A minibinder for bacterial Phyhd1, replacement by replacement

The target is a bacterial Phyhd1 protein: MTTGPTDAAPRERFEADGYLVLEDFFPSDEAATLIARADELVAAFKPDEVTRSIFSTNEQTRTSDDYFLASGDRISFFFEPEAFDSNGNLQVPLDRAINKFGHAQHDLEPVFDDFSRHQRLADLAGRLGVGGHALVQSMLIFKQPGIGGEVSSHTDHTFLWTEPRSVVGFWFALEDATLDNGCLWALPGGHRRKPARRFRRAPGGGTTMEVLGDEPPAGGAEAGFVPLEVRSGTLIVLDGLLPHYSLANRSQRRRAAYTLHAIDPTAHYPSDNWLQRNDLPLRGFRDRR

The starting binder has 87 residues: MARRYRGRTYEERFRAIAEAARRAREEIARRGEKLSEDIVELSFSEGVTFYLSRQEQEVFKRLLAEEFGPVLAFVTVLQLLLNMMFP

The two are predicted to dock like this:
């Protein structure tokens, strides 16, 4: 339970604000372990295999959609666009070129599996009323120094749609996240708004965004967004309808975060959601393998 | 036509993306074609959002490939997809 300026129980604060900030949630040696493992995975990644796939299709612009849509049951790597020169060659070392990797390391990589199913997280999920959820998505996000790109305002339910809605996000700060290196911004209470959009697979390939209603504000302190500056070891919990974003990292300090998303496995998960796991079963917070 | 090269600022890059979206919309409008009802959101900076039909999106992706080349366009389109969602 966070003991910030209020005495409200963590669940009550989460329900009121749509997010919860838990400082000192996990120890620095576990953050270091995840960072070390992420660095090893990046070092083993062979970018030539991705380059080769770009030229293996008769539709160059659809290749990106296919790469993304195939990532739900594997560990795929995604570049910072500014890591490339105009000729398509890397202009930074590979360890400064990767924006993120996902979306199934919580099931496929033992170090991430163990971290994602640690008892402290399972206990928290229980206290928040989501202990029966299963882990549907994971992502390691680096937001590289100088070139780390922004993430526009969104809600997670848009991308991880269930009926009834169920998704909860868990954002683990592996490194300090500040205004200078691309911390999260969130709209307190914004999770009470109705869903504005749904993202899905399009018939015939690719993706589409359905517009369902009025958009929340796009960002900014004047619209009520607040920055969530946090130290390494902090967990931020995000309601699935909470608007949030992060700005670009123009500083010389990397911002690494590990994210998990959990859904109610008994809810309807539409077959046209972008994230499909094929034969990879959904496992809960306590389901170790 | 010369492309922007190494050393583009973050802002210059996003301006080029926004220009490609605007030109895609203009090109589809000039064709007079009925737009699909499918809309893809492209959000390039705080407070700027383009909703592109699938026809506009196809032109947009082609224009990005012309501006940035195939590898950088591939990476850019992936980042636009991922920039729409919390990691």
């Amino acid at each position: 339970m966070t003991t910030g300026p209020t005495d409200a129980a963590p669940r009550e604060r989460f329900e009121a604000d749509g997010y919860l900030v838990l400082e000192d949630f996990f120890p620095s040696d576990e953050a270091a372990t995840l960072i070390a493992r992420a660095d090893e995975l990046v070092a083993a990644f062979k970018p030539d295999e991705v380059t080769r796939s770009i030229f293996s299709t008769n539709e160059q612009t659809r290749t990106s959609d296919d790469y993304f849509l195939a990532s739900g049951d594997r560990i795929s790597f995604f570049f910072e666009p500014e890591a490339f020169d105009s000729n398509g060659n890397l202009q930074v070392p590979l360890d400064r070129a990767i924006n993120k990797f996902g979306h199934a390391q919580h099931d496929l990589e033992p170090v991430f599996d163990d971290f994602s199913r640690h008892q402290r997280l399972a206990d928290l999920a229980g206290r928040l009323g989501v202990g029966g959820h299963a882990l549907v998505q994971s992502m390691l996000i680096f937001k590289q120094p100088g070139i780390g790109g922004e993430v526009s305002s969104h809600t997670d339910h848009t991308f991880l749609w269930t009926e009834p809605r169920s998704v909860v996000g868990f954002w683990f700060a592996l490194e300090d996240a500040t205004l200078d290196n691309g911390c999260l911004w969130a709209l307190p209470g914004g999770h009470r708004r109705k869903p504005a959009r749904r993202f899905r697979r399009a018939p015939g390939g690719g993706t589409t965004m359905e517009v369902l209603g009025d958009e929340p504000p796009a960002g900014g302190a004047e619209a009520g967004f607040v920055p969530l500056e946090v130290r390494s070891g902090t967990l931020i919990v995000l309601d699935g309808l909470l608007p949030h974003y992060s700005l670009a990292n123009r500083s010389q300090r990397r911002r690494a975060a590990y994210t998990l998303h959990a859904i109610d496995p008994t809810a309807h998960y539409p077959s046209d959601n972008w994230l499909q796991r094929n034969d990879l079963p959904l496992r809960g917070f306590r389901d170790r393998r | 036509m010369a492309r922007r090269y190494r050393g583009r600022t973050y802002e210059e890059r996003f301006r080029a993306i926004a220009e490609a979206a605007r030109r895609a919309r203009e090109e589809i409008a000039r064709r007079g074609e009925k737009l699909s009802e499918d809309i893809v959101e492209l959000s390039f900076s705080e407070g700027v959002t383009f909703y592109l039909s699938r026809q506009e999106q196809e032109v947009f992706k082609r224009l990005l490939a012309e501006e940035f080349g195939p590898v950088l366009a591939f990476v850019t389109v992936l980042q636009l997809l991922l920039n729409m969602m919390f990691p």

All structures and outcomes here are computed rather than measured, so read every effect on binding as a prediction.

The binder's third helix lies along a largely aromatic target surface that includes Phe55, Tyr67, Phe68, Phe78, Pro81 and Phe84. Its tail reaches a pocket around target His154, Trp171 and His244, and its first strand pairs with the backbone of target Met209. The target also offers charged partners, among them Asp65, Arg197 and Glu215. Each round alters the reference, meaning the best design so far, and is judged against it. Replacements are always in the binder.

Round 1 changes arginine 6 to glycine, in the opening loop, and tyrosine 10 to arginine, in the first helix. Arg6 only grazes target Asp85 and Gln91, as Tyr10 does target Glu82. The pair is predicted to improve binding and is carried forward. Gly6 stays peripheral, while Arg10 forms a salt bridge with target Glu82 and a hydrogen bond to the backbone of target Gly146, despite lying near the target's positive Arg250. These polar contacts may explain the gain, but neither replacement is tested alone.

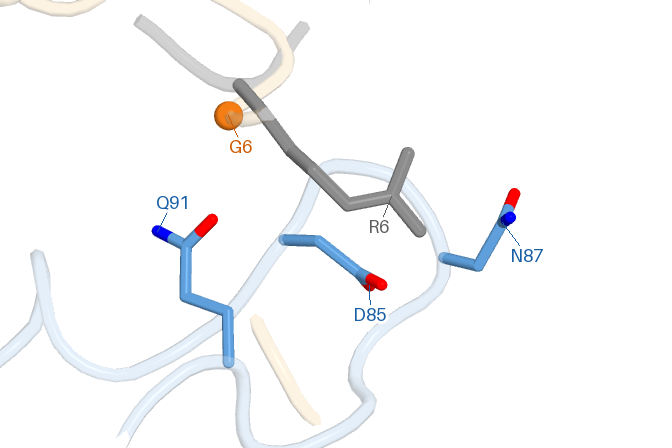
Arginine 6 to glycine near target Asp85, Asn87 and Gln91, with the old side chain gray, the new residue orange and the target's residues blue. Dashes in these pictures mark polar contacts in a single prediction; the text counts only contacts that most of the models share.

Round 2 changes methionine 85 to tyrosine in the tail, where the methionine rests against target Phe68, Phe159 and Phe199. Predicted affinity is lower, so Met85 stays. The tyrosine hydrogen-bonds to target Gln137 and meets Trp274, but leaves Phe68 and Phe199, while binder Pro87 loses contact with target Val151 and His154. A flexible methionine probably fits this aromatic cluster better than a rigid ring does.

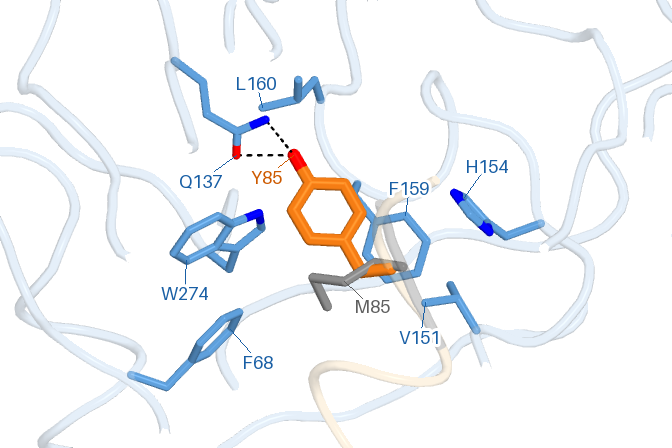
Methionine 85 to tyrosine among target Phe68, Gln137, Phe159 and Trp274.

In round 3 the replacement is arginine 13 to tyrosine, at a first-helix position that leans on target Pro81. It is expected to enhance affinity and joins the reference. Tyr13 touches the same proline, and binder Arg4 and Tyr5 gain contacts around target Pro81, Glu82 and Gln91. Aromatic rings stack well on proline, which may help settle this end of the binder.

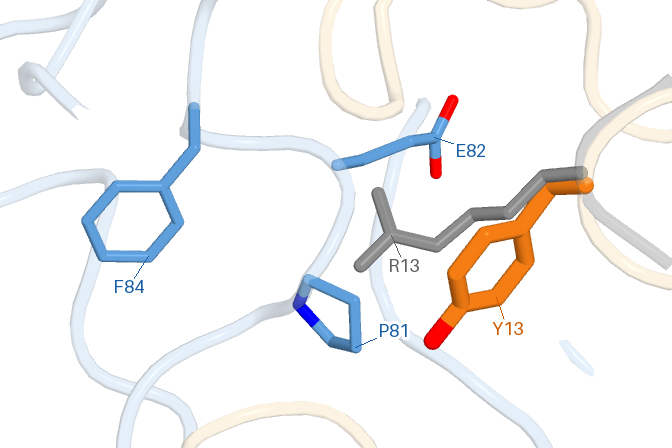
Arginine 13 to tyrosine beside target Pro81, Glu82 and Phe84.

Round 4 changes tyrosine 51 to arginine in the second strand. The tyrosine lies against target Arg197 and hydrogen-bonds to it. Predicted affinity is about the same, and the reference stands. Arg51 merely brushes target Val211, suggesting that the lost contact with Arg197 contributes little.

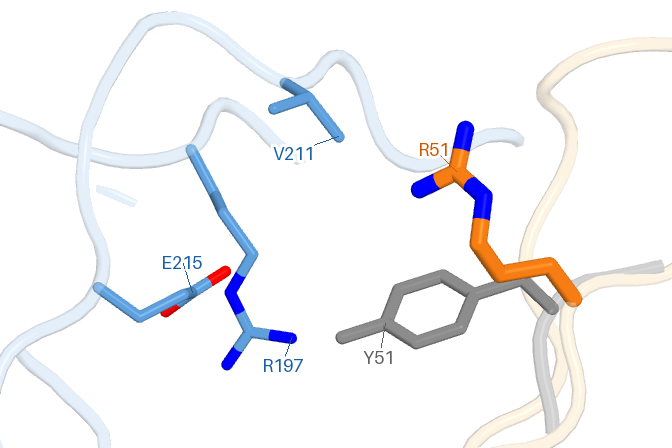
Tyrosine 51 to arginine near target Arg197, Val211 and Glu215.

Round 5 changes leucine 81 to tyrosine in the third helix, where the leucine touches target Phe68 and Phe199. The variant scores level with the reference and is set aside. Tyr81 keeps both partners and adds hydrogen bonds to target Asp65 and Thr207. Such bonds may only repay the cost of taking polar groups out of water.

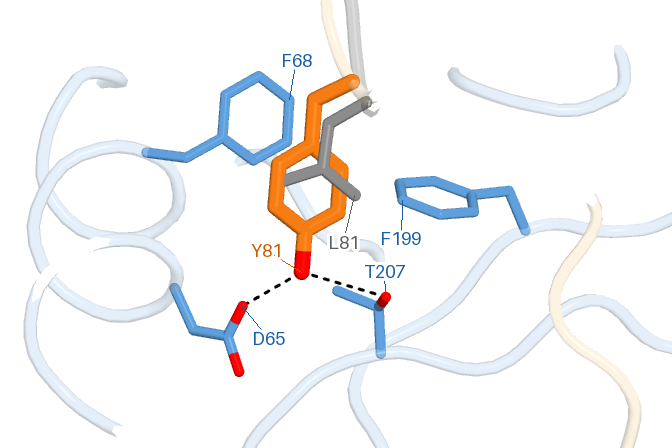
Leucine 81 to tyrosine with target Asp65, Phe68, Phe199 and Thr207.

Round 6 changes asparagine 83 to glutamine, near the end of that helix, where the binder's backbone hydrogen-bonds to that of target Ser152. Predicted binding is essentially unchanged, and Asn83 remains. The bond survives, as one might expect of a contact that uses no side-chain atoms.

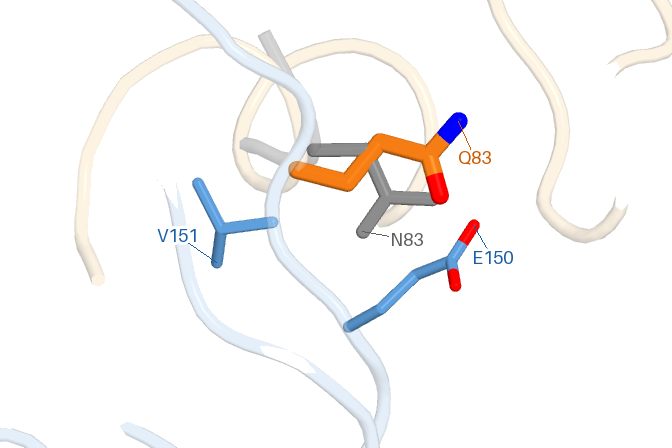
Asparagine 83 to glutamine near target Glu150 and Val151.

Round 7 changes tyrosine 13 to methionine, at the contact with target Pro81. The variant is expected to be a far weaker binder and is dropped. It has no reliably modeled placement on the target, so its contacts cannot be read. Of the three residues tried here, tyrosine fares best, perhaps because of its ring, but that does not explain why methionine does so badly when arginine supports a complex.

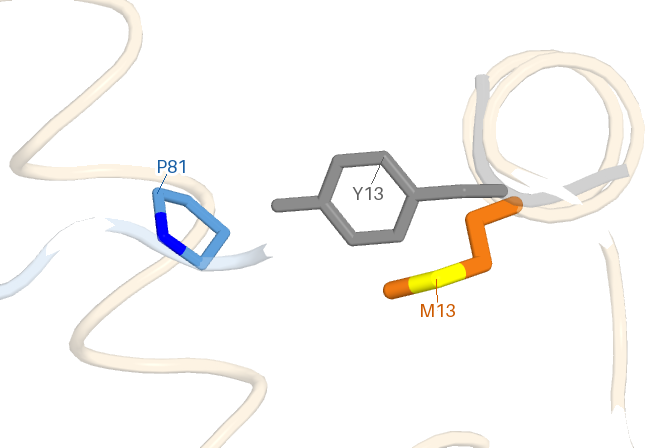
Tyrosine 13 to methionine beside target Pro81, with the variant overlaid on the reference's pose.

Round 8 changes glutamine 57 to tyrosine in the second helix. The glutamine scarcely reaches target Asp65 and Thr207. Predicted affinity is higher, and this becomes the reference. Tyr57 lies against target Asp65 and hydrogen-bonds to it, although binder Arg54 loses contacts and binder Glu58 now sits near that like-charged aspartate. The longer, stiffer side chain probably spans a gap that glutamine leaves open.

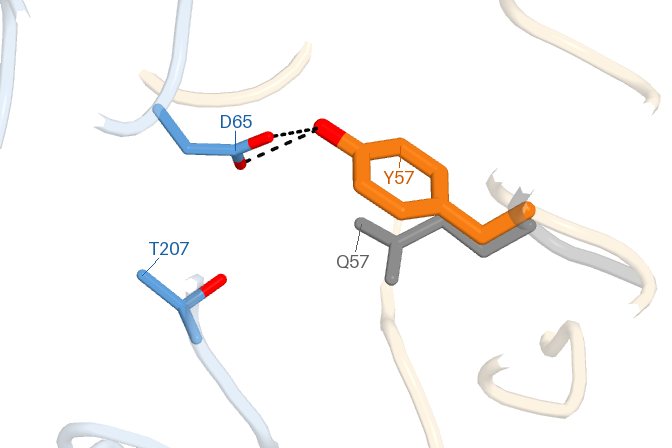
Glutamine 57 to tyrosine with target Asp65 and Thr207.

Round 9 changes leucine 78 to asparagine in the middle of the third helix, where the leucine nestles among target Ser64, Tyr67, Phe68 and Phe78. Expected affinity hardly moves, and Leu78 is retained. Of those partners, the asparagine keeps only Phe78. The contacts do not explain why losing so much packing is tolerated.

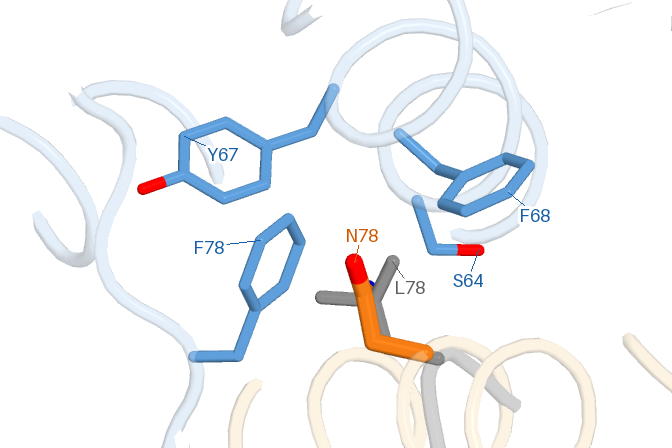
Leucine 78 to asparagine among target Ser64, Tyr67, Phe68 and Phe78.

Round 10 combines tyrosine 57 to lysine with proline 70 to phenylalanine. Tyr57 bonds to target Asp65, and Pro70, early in the third helix, rests on target Phe55. The pair is predicted to impair binding severely and is discarded. The modeled complex is too uncertain to interpret. A bulky ring might crowd the target, the helix might need its proline, or lysine might substitute poorly for tyrosine; this round cannot separate those possibilities.

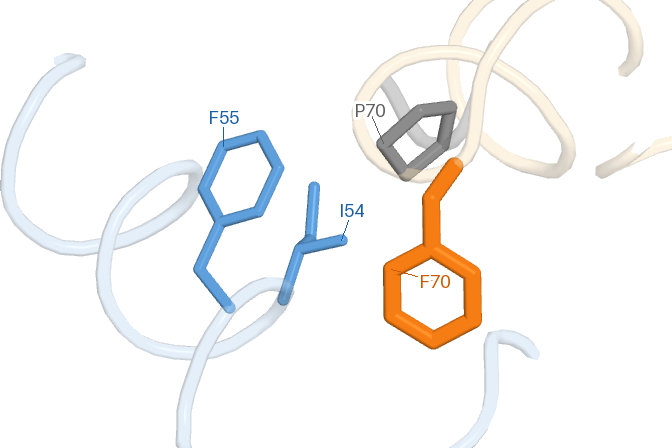
Proline 70 to phenylalanine near target Ile54 and Phe55, with the variant overlaid on the reference's pose.

Round 11 pairs isoleucine 39 to phenylalanine with proline 87 to tyrosine. Ile39, in the first strand, bonds through its backbone to target Thr208 and Met209, while the terminal Pro87 touches target Val151, His154, Leu184 and His244. The variant scores about even with the reference, and neither replacement is kept. Phe39 preserves the backbone bonds, and Tyr87 reaches target Trp171 and hydrogen-bonds to Asp156 and His261. Packing lost by binder Leu82, Met84 and Phe86 may offset those additions.

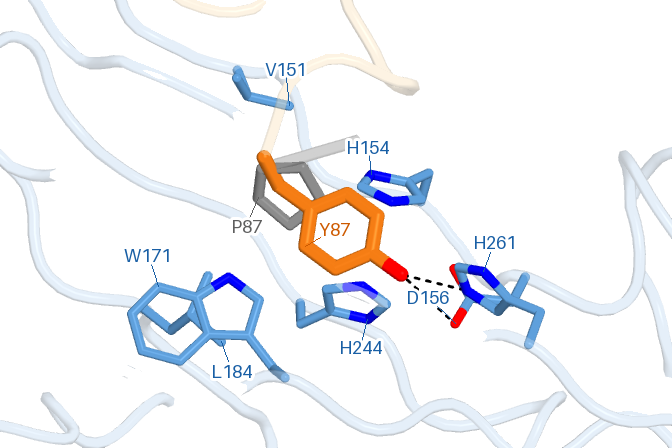
Proline 87 to tyrosine among target His154, Asp156, Trp171, His244 and His261.

Round 12 changes tyrosine 51 to histidine. In the current reference, the tyrosine only skims target Arg197. No real change in affinity is predicted, so Tyr51 stays. The histidine finds no lasting partner, and there was apparently little to lose.

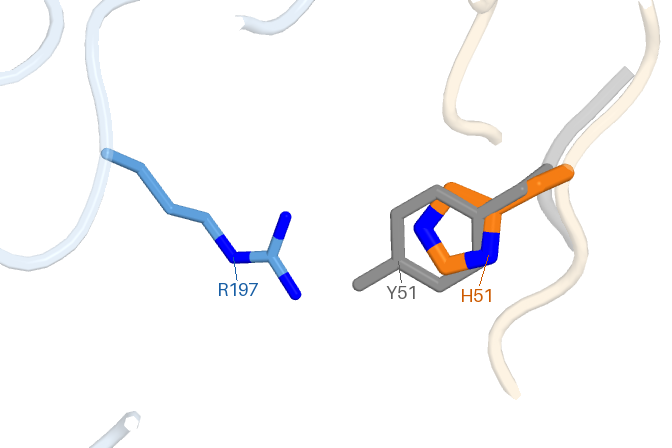
Tyrosine 51 to histidine near target Arg197.

Round 13 changes isoleucine 39 to serine, at the backbone link to target Thr208 and Met209. Predicted affinity is similar, and the serine is not adopted. It keeps the link and adds a side-chain hydrogen bond to the backbone of target Met209. Since both serine and phenylalanine preserve the pairing, the main chain seems to do the work here.

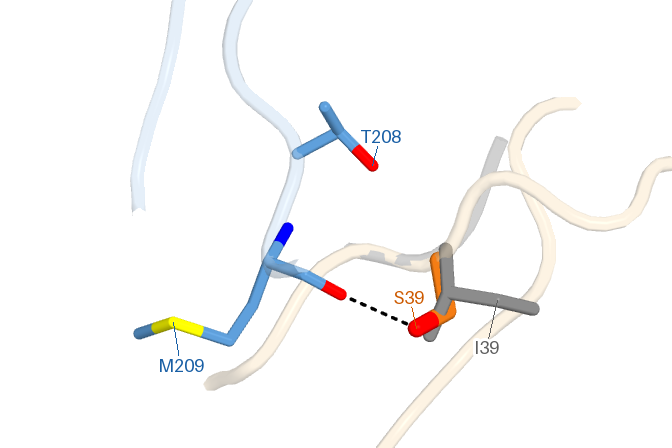
Isoleucine 39 to serine alongside target Thr208 and Met209.

Round 14 combines valine 75 to alanine with leucine 78 to asparagine. In the third helix, Val75 touches target Phe79, Pro81 and Phe84, and Leu78 touches target Ser64, Tyr67, Phe68 and Phe78. The variant is expected to bind about as well as the reference, which stands. Ala75 retains only target Phe84, while Asn78 retains target Phe78 and hydrogen-bonds to the backbone of Ser64. The rest of the helix may hold well enough to absorb these losses.

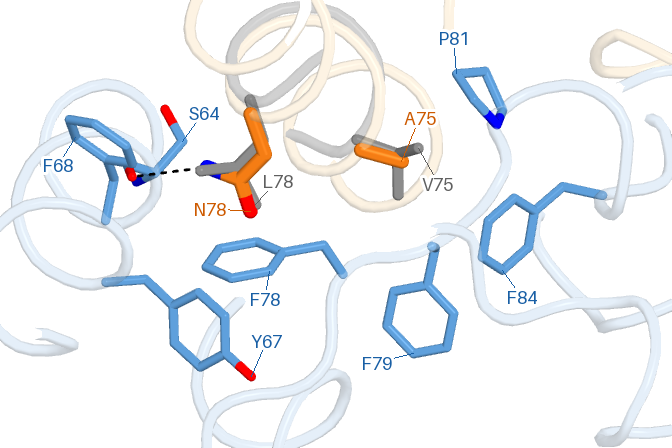
Valine 75 to alanine and leucine 78 to asparagine facing target Ser64, Phe68, Phe78, Pro81 and Phe84.

Round 15 changes tyrosine 51 to tryptophan, at the glancing contact with target Arg197. The two designs score alike, and the reference is kept. The larger ring makes no persistent contact, so extra aromatic surface seems to go unused here.

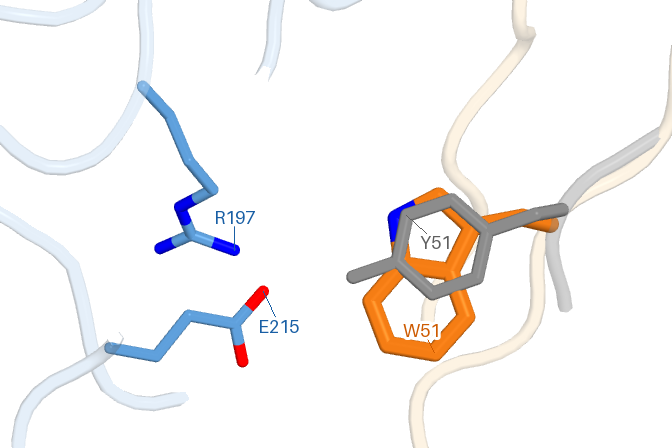
Tyrosine 51 to tryptophan near target Arg197 and Glu215.

Round 16 changes proline 87 to tyrosine alone, in the pocket lined by target Val151, His154, Leu184 and His244. The predicted effect is neutral, and Pro87 stays. The tyrosine again bonds to target Asp156 and His261, while binder Tyr5 and Ser43 lose hydrogen bonds elsewhere. As in round 11, filling this pocket further appears to trade some contacts for others.

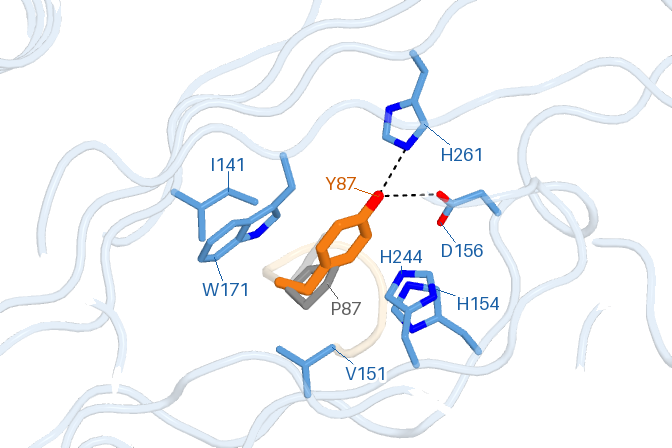
Proline 87 to tyrosine with target Val151, His154, Asp156, Trp171 and His261.

Round 17 pairs tyrosine 51 to arginine with leucine 81 to isoleucine. In this reference, Tyr51 makes only faint contact with target Arg197, and Leu81 with target Asp65 and Thr207. The variant is expected to be a stronger binder, and both replacements are kept. Arg51 forms a salt bridge with target Glu215, despite the nearby positive Arg197, and Ile81 sits against target Phe68. Either contact could help. Arg51 alone is neutral in round 4, but on an earlier reference and without this bridge, and Ile81 is never tested alone, so the credit belongs to the pair.

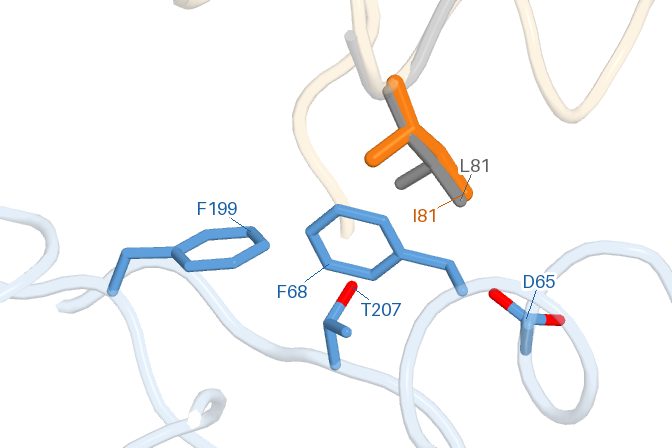
Leucine 81 to isoleucine with target Asp65, Phe68, Phe199 and Thr207.

That variant is the best of the series, carrying Gly6, Arg10, Tyr13, Arg51, Tyr57 and Ile81. It scores far above the start, and its interface is predicted with confidence. Its sequence is: MARRYGGRTREEYFRAIAEAARRAREEIARRGEKLSEDIVELSFSEGVTFRLSRQEYEVFKRLLAEEFGPVLAFVTVLQLILNMMFP

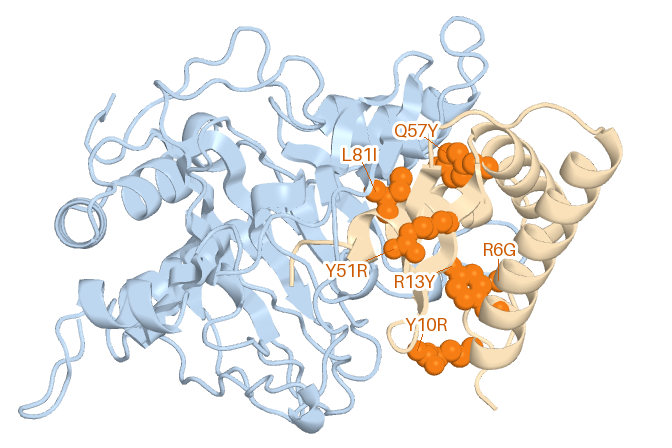
The whole final complex, with the target pale blue, the binder pale orange and side chains that differ from the start as orange spheres.

The predictions favor a binder that lays a mostly hydrophobic helix face along the target's aromatic surface, here through Pro70, Val71, Phe74, Val75, Leu78, Ile81 and Leu82. That face tolerates alanine at 75 and asparagine at 78, and several of its positions are untested. Beyond it, a flexible methionine at binder position 85 suits target Phe68, Phe159 and Phe199, and proline suffices at 87. Binder positions 39 and 83 hold target Met209 and Ser152 through the backbone and accept the side chains tried.

Around this core, the predictions favor tyrosine at binder position 13, against target Pro81, and at 57, reaching target Asp65. They also favor two binder pairs, Gly6 with Arg10 and Arg51 with Ile81, each of which brings an arginine toward a target glutamate, although the Arg10 salt bridge does not persist. They argue against methionine at 13, tyrosine at 85, and lysine at 57 combined with phenylalanine at 70. Extra bulk or hydrogen bonding, as with tryptophan at 51 or tyrosine at 81 or 87, brings no predicted gain by itself.